The target is a lipocalin-like domain-containing protein from Azospirillum: MTAARRCKVLGKWRLTEADQWDRAYLDLVEPAYIRFDEDGRSEMVFGALQADLGCETGVSIIFFDFEGNDEMTSIHGTGTAELAEDESLEVEISIHHGDEILIKAHRW

The starting binder is a nanobody (VHH) of 119 residues: EVQLVESGGGLVQPGGSLTLSCAASGFTVSTATMAWYRQAPGKKRELVAGITRRGGLFYMDSVKGRFTISRDNAKNSVYLQMNSLRAEDTAVYYCAAFVILGGRLRLYWGQGTLVTVSS

A model of the two together, with the target as the first chain:
């Protein structure tokens, strides 16, 4: 029955605001995004960070682990992405031995 | 100061039950995304169950129907009811919270509580 109950967070999201970073940094390399694929590769890109995601899906929430690079430094961590009432996405990210970032996103 | 204190771990036979508790201080549990993680020896820490400030629920597949996460705002606590326990549920269980204080997000971890499922 997991296939009958689709997670509302799947798809591609434009990361538009962060609590610690301005838009210029978010889009340093390319327009920042997070993409959740049900059977494909989920990934996120913001600043100089690029990471693959391992996702655990609920109805309106995804918990994820990630692994990737921030420039030349290997990084990993955990995060959540939850659908808000205004249909935006709230993303919480904790980089192991690094920053915690709160990010607002909208469907792209 | 934010603190998360887990309790309720112990030794239990397969098929048994335990209730884990996570008492929070320094923030209100209803304003945070709360989760239980576990780590068995030699394995990576894995997400078990979560409850968001909006009431969104998550369970890993292997615990669905057996575990229930809940929140008691009056006691400022989060619980993990674990039923039908199996040997593979043996791990140290950690409470975690994504907390927003002063406009800044922080991830906090408790000290962990050991659950051993063994005949």
């Amino acid at each position: 029955m997991t296939a009958a109950r689709r997670c509302k967070v799947l798809g591609k999201w434009r990361l538009t605001e962060a609590d610690q970073w301005d838009r210029a940094y978010l889009d340093l390399v390319e327009p920042a995004y997070i993409r959740f694929d049900e059977d494909g590769r989920s990934e996120m890109v913001f600043g100089a960070l690029q990471a693959d995601l391992g996702c655990e899906t609920g109805v309106s929430i995804i918990f994820f682990d990630f692994e990737g690079n921030d420039e030349m430094t290997s990084i990993h961590g955990t995060g959540t992405a939850e659908l808000a009432e205004d249909e935006s996405l709230e993303v919480e990210i904790s980089i192991h031995h690094g920053d915690e970032i709160l990010i607002k996103a909208h469907r792209w | 100061e934010v603190q998360l204190v887990e309790s309720g771990g112990g030794l239990v036979q397969p098929g048994g039950s335990l209730t884990l508790s996570c008492a929070a201080s320094g923030f209100t549990v209803s304003t945070a995304t709360m989760a239980w993680y576990r780590q068995a020896p030699g394995k990576k820490r894995e997400l078990v169950a979560g409850i968001t400030r909006r009431g969104g629920l998550f369970y890993m597949d292997s615990v669905k129907g057996r575990f229930t996460i809940s929140r008691d705002n009056a006691k400022n606590s989060v619980y993990l009811q674990m039923n039908s326990l199996r040997a593979e549920d043996t791990a140290v269980y950690y409470c975690a919270a994504f907390v927003i204080l002063g406009g800044r997000l922080r991830l906090y971890w408790g000290q962990g509580t050991l659950v051993t499922v063994s005949s």

The site lies mostly on the target's β-strands and combines hydrophobic side chains with many glutamates. Binder residues T33, L47 and F58 gather around target F63, while R53 and R54 in CDR2 reach an acidic patch formed by target E82, E90 and E92. CDR3 covers the surface around target T80, S94 and L102 and hydrogen-bonds to Q20. Numbering runs sequentially along each chain and follows no antibody scheme. All structures and binding effects here are computed, and experiments would be needed to confirm them.

The first mutant, T33Y in CDR1, is a far poorer predicted binder than the start, which remains the working design. The threonine rests against target F63, whereas the tyrosine mutant cannot be placed reliably on the target. A large ring probably does not fit the space that threonine occupies.

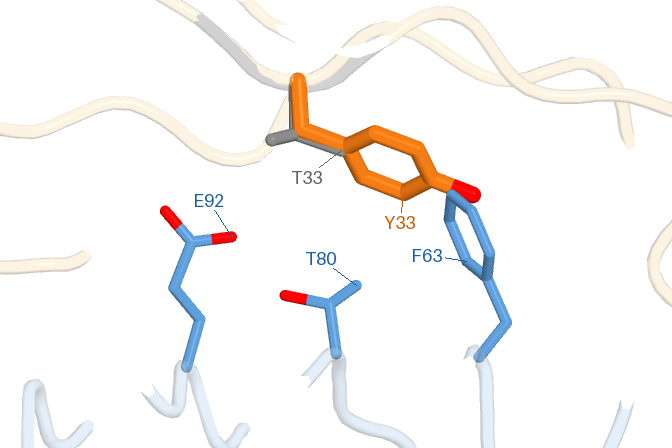
T33Y is laid onto the earlier pose, with the old side chain gray, the new one orange, and target F63, T80 and E92 blue. In every panel, a dashed line is a polar contact in that particular model; the text goes by what most predictions agree on, which may be fewer bonds.

With G50S in CDR2, predicted affinity falls sharply. G50 only grazes target F63, yet serine leaves the binding geometry uncertain. Glycine's lack of a side chain may be what lets the target ring come close.

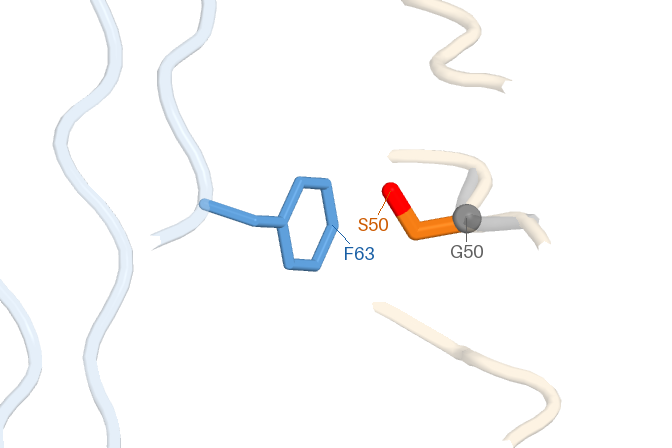
G50S is superimposed on the earlier pose beside target F63.

T52Y, also in CDR2, is predicted to destabilize the complex greatly. The threonine lies against target I61 and E82 and hydrogen-bonds to the latter, but no dependable complex emerges with tyrosine. Both have a hydroxyl, though tyrosine carries it on a long, rigid ring that likely crowds the site.

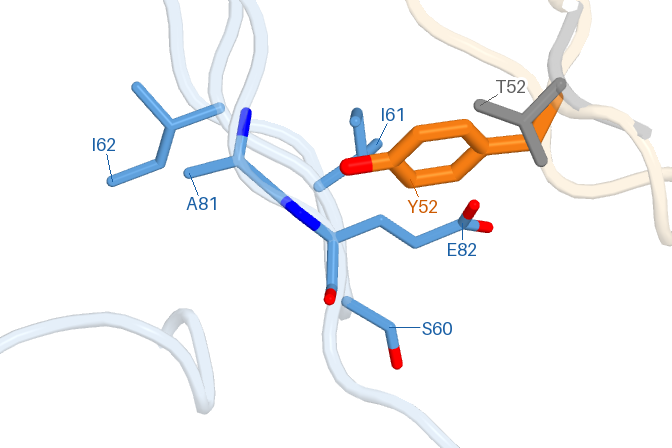
T52Y is overlaid on the earlier pose near target S60, I61 and E82.

Predicted binding is reduced by G56D. This CDR2 glycine just brushes target E82, and aspartate puts a negative charge near that glutamate. Binder F98 also loses its contact with target S94. The cost may come from adding a side chain here, with charge repulsion contributing.

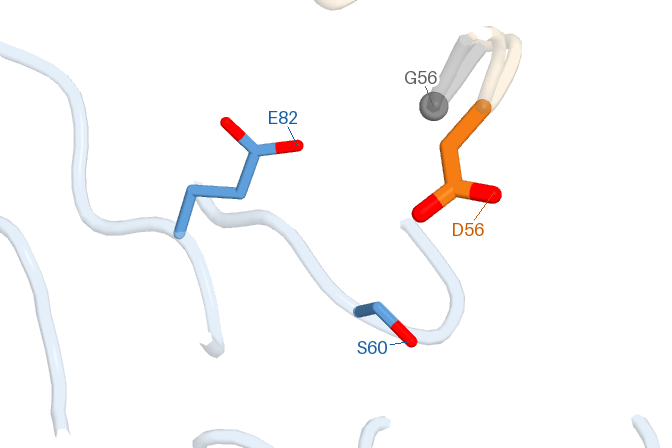
G56D is shown with target S60 and E82.

L107P in CDR3 greatly reduces predicted binding. Leucine sits against target S94, while the proline mutant has no clear placement. Proline restricts the backbone and lacks an amide hydrogen, so it may distort the loop as well as remove a contact.

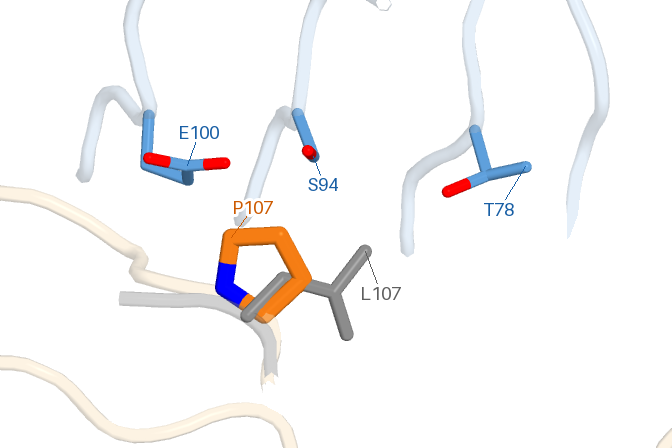
L107P is laid onto the earlier pose near target T78, S94 and E100.

With F58Y in CDR2, predicted affinity rises, and this mutant becomes the working design. The ring keeps its contacts with target E56, T57 and F63, and the new hydroxyl forms a hydrogen bond to E56. The gain plausibly comes from adding a polar partner for the glutamate without giving up any packing.

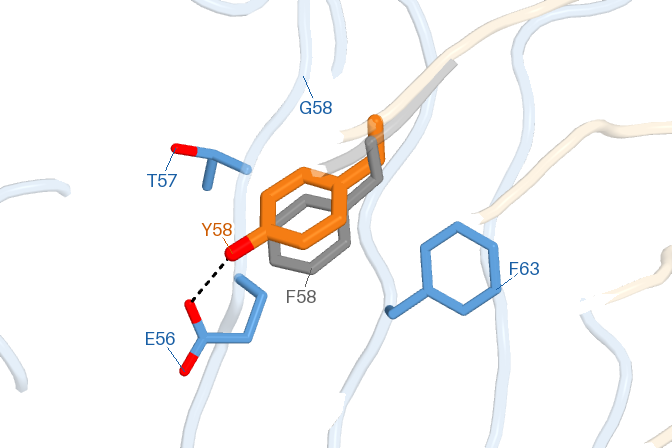
F58Y is shown with target E56, T57, G58 and F63.

L57I leaves predicted binding essentially unchanged, so the working design keeps leucine. L57 makes only glancing contact with target G58 and I61, and isoleucine makes none that persists. This CDR2 side chain seems to contribute little to the interface.

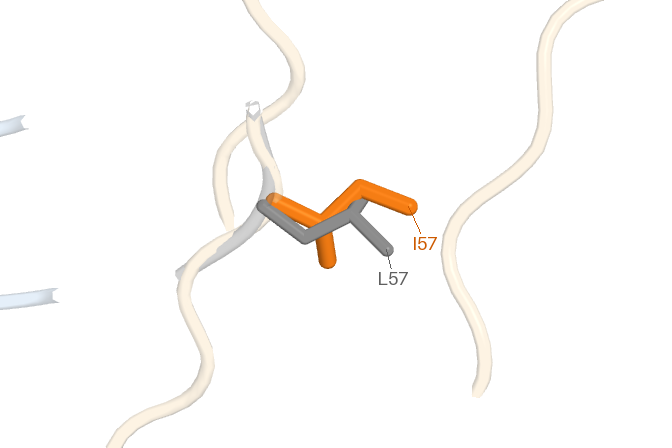
L57I is shown with no target residue near enough to draw.

F98L in CDR3 gives a much poorer predicted binder. In the working design, the phenylalanine spreads across target T78, G79, T80, E92 and S94, but with leucine the complex is poorly defined. Leucine is hydrophobic too, which suggests that this stretch of sheet needs the broad, flat shape of the ring.

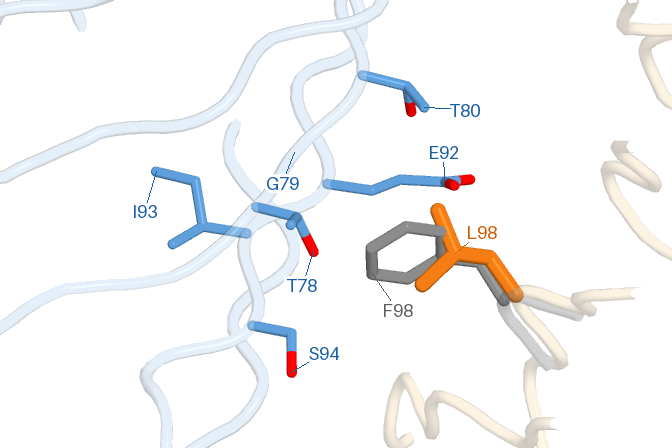
F98L appears with target T78, G79, T80, E92, I93 and S94.

Predicted affinity falls steeply with L105I, also in CDR3. Leucine nestles against target E92, E100, I101 and L102, whereas its isomer yields no trustworthy arrangement. Isoleucine branches closer to the backbone, so the likely problem is shape, since size is conserved.

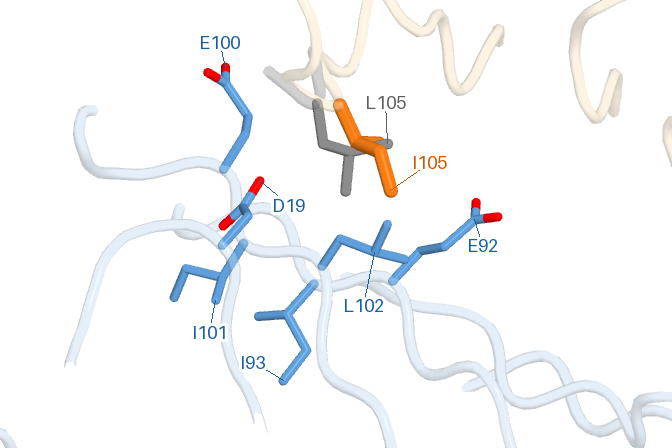
L105I is shown among target D19, E92, I93, E100, I101 and L102.

G56H is predicted to destabilize the complex severely. Glycine's light touch on target E82 gives way to a model in which the nanobody's position is uncertain. Since aspartate and histidine both fare badly, negative charge cannot be the whole explanation, and the loop may need glycine's small size or backbone freedom.

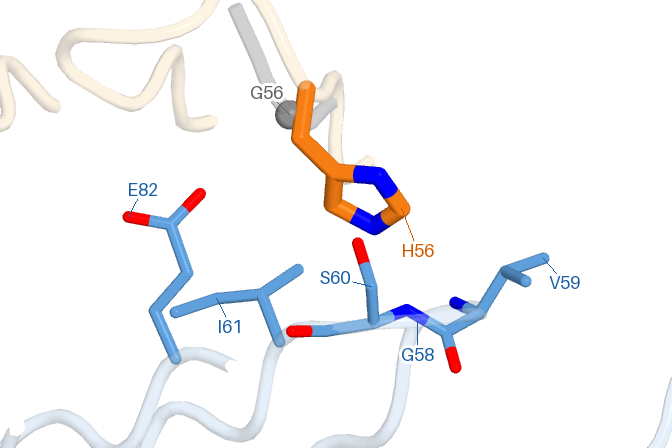
G56H is superimposed on the earlier pose near target G58, V59, S60, I61 and E82.

T33Y, now made alongside Y58, again greatly reduces predicted binding. As before, threonine contacts target F63 and the tyrosine mutant finds no convincing fit. The change at binder position 58 apparently makes no extra room here.

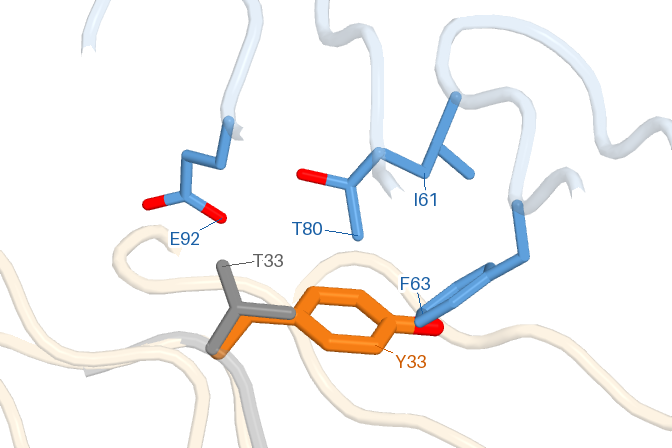
T33Y is overlaid on the earlier pose with target I61, F63, T80 and E92.

The R54F mutant is a far poorer predicted binder. Arginine lies along target E82 and A84 and forms a salt bridge with E90. Phenylalanine touches E82 and E90 but offers no polar group, and binder F98 loses contact with target S94. Covering a carboxylate while removing its partner is a likely source of the penalty.

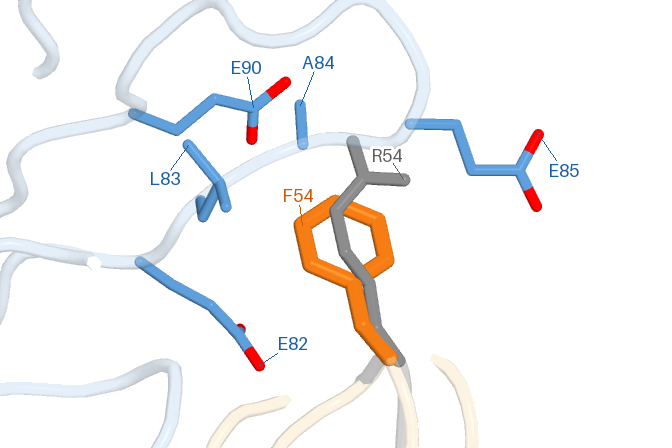
R54F is shown with target E82, L83, A84, E85 and E90.

Predicted binding is sharply reduced by G50L. Where glycine lightly meets target F63, leucine leaves the complex unresolved. A small polar residue and a larger hydrophobic one have now both done poorly at this position, which points to a lack of space.

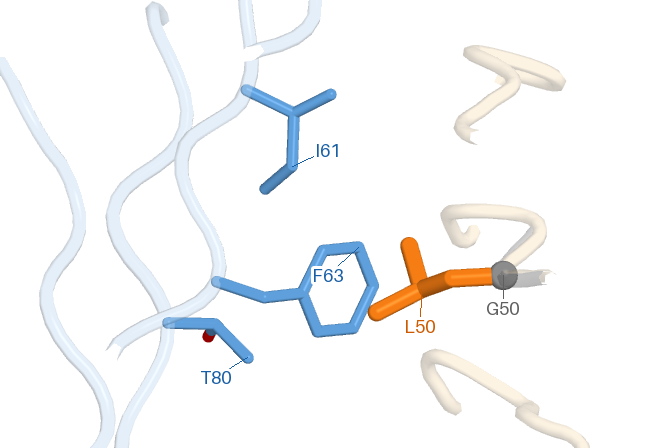
G50L is laid onto the earlier pose beside target I61, F63 and T80.

R54H is predicted to stabilize the complex, and it joins F58Y in the working design. Histidine keeps the contact with target E82, loses the one with A84, and replaces the salt bridge to E90 with a hydrogen bond. Taken with R54F, this suggests that E90 needs a polar partner, though not necessarily a charged one. The contacts alone do not explain why histidine outdoes arginine.

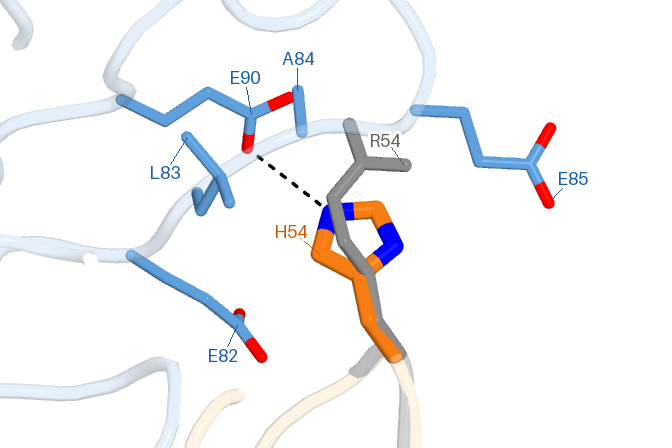
R54H appears with target E82, L83, A84, E85 and E90.

Predicted binding is improved by T52S, which is carried forward. Serine keeps the hydrogen bond to target E82 but gives up threonine's packing against I61 and E82. A gain despite lost contact suggests that threonine's methyl group crowds this spot.

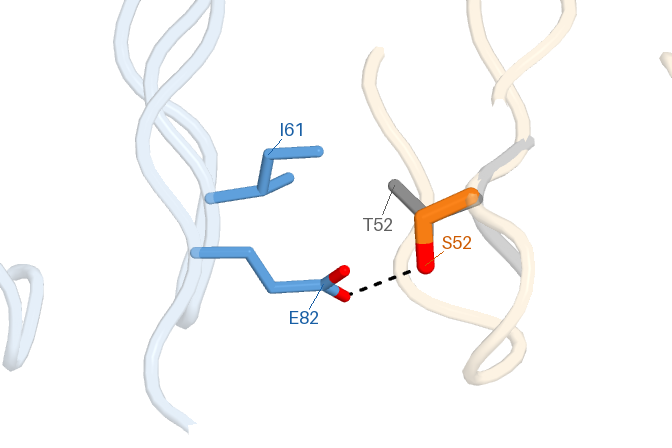
T52S is shown beside target I61 and E82.

With S52G, predicted affinity rises further, and glycine enters the working design. The serine's hydrogen bond to target E82 disappears, leaving only faint contact with I61 and E82. Elsewhere, however, binder T33 gains a hydrogen bond to target E92, binder A35 meets target F63, and binder R53 makes a backbone hydrogen bond to target E82. Across tyrosine, threonine, serine and glycine, predictions improve as the residue shrinks, probably because its neighbors can settle closer to the target.

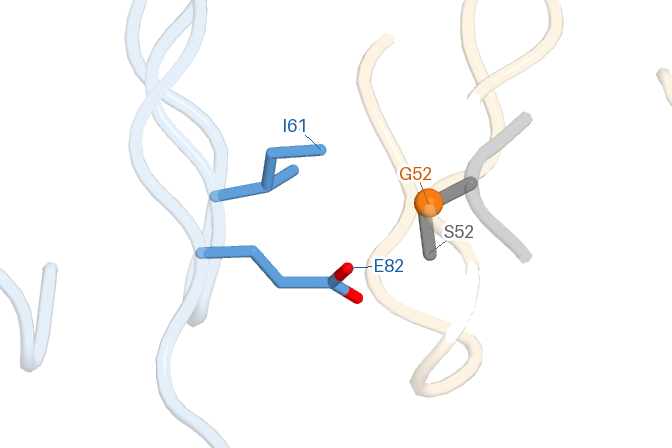
S52G is shown beside target I61 and E82.

The best design overall carries T52G, R54H and F58Y and is a far better predicted binder than the start: EVQLVESGGGLVQPGGSLTLSCAASGFTVSTATMAWYRQAPGKKRELVAGIGRHGGLYYMDSVKGRFTISRDNAKNSVYLQMNSLRAEDTAVYYCAAFVILGGRLRLYWGQGTLVTVSS

Its interface is modelled with confidence. Binder residues R53, H54, G55 and G56 all make backbone hydrogen bonds to target E82. In this complex H54 also contacts target A84 and hydrogen-bonds to both E85 and E90, while binder I100 rests on target L102.

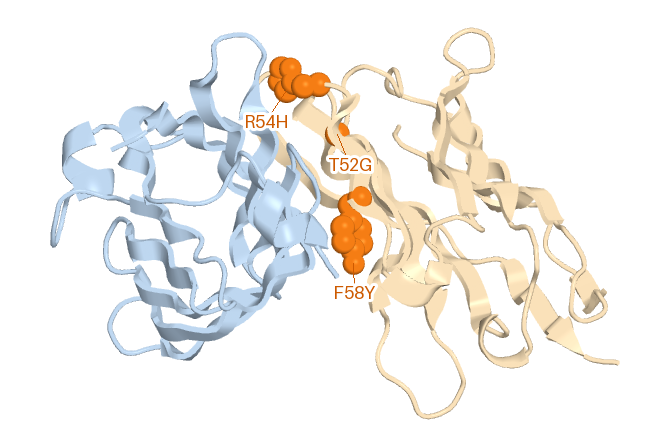
The whole final complex shows the target in pale blue and the binder in pale orange, with side chains that differ from the start as orange spheres.

Against this target, the predictions favor polar partners for the glutamates: arginine at binder position 53 for target E90 and E92, histidine at 54 for E85 and E90, and tyrosine at 58 for E56. They favor glycine at binder positions 50, 52 and 56, which appears to let CDR2 lie close to the target and hold E82 with its backbone. Target F63 is best met by compact T33 and A35 together with L47 and Y58. In CDR3, the predictions favor keeping the flat ring of F98 and the leucines at 105 and 107, with R104 reaching target Q20, although that residue, like A35, L47 and R53, is never varied. They argue against added bulk at binder positions 33, 50, 52 and 56, negative charge beside target E82, a purely nonpolar ring at binder position 54, proline at 107, and even conservative-looking changes of shape at 98 and 105.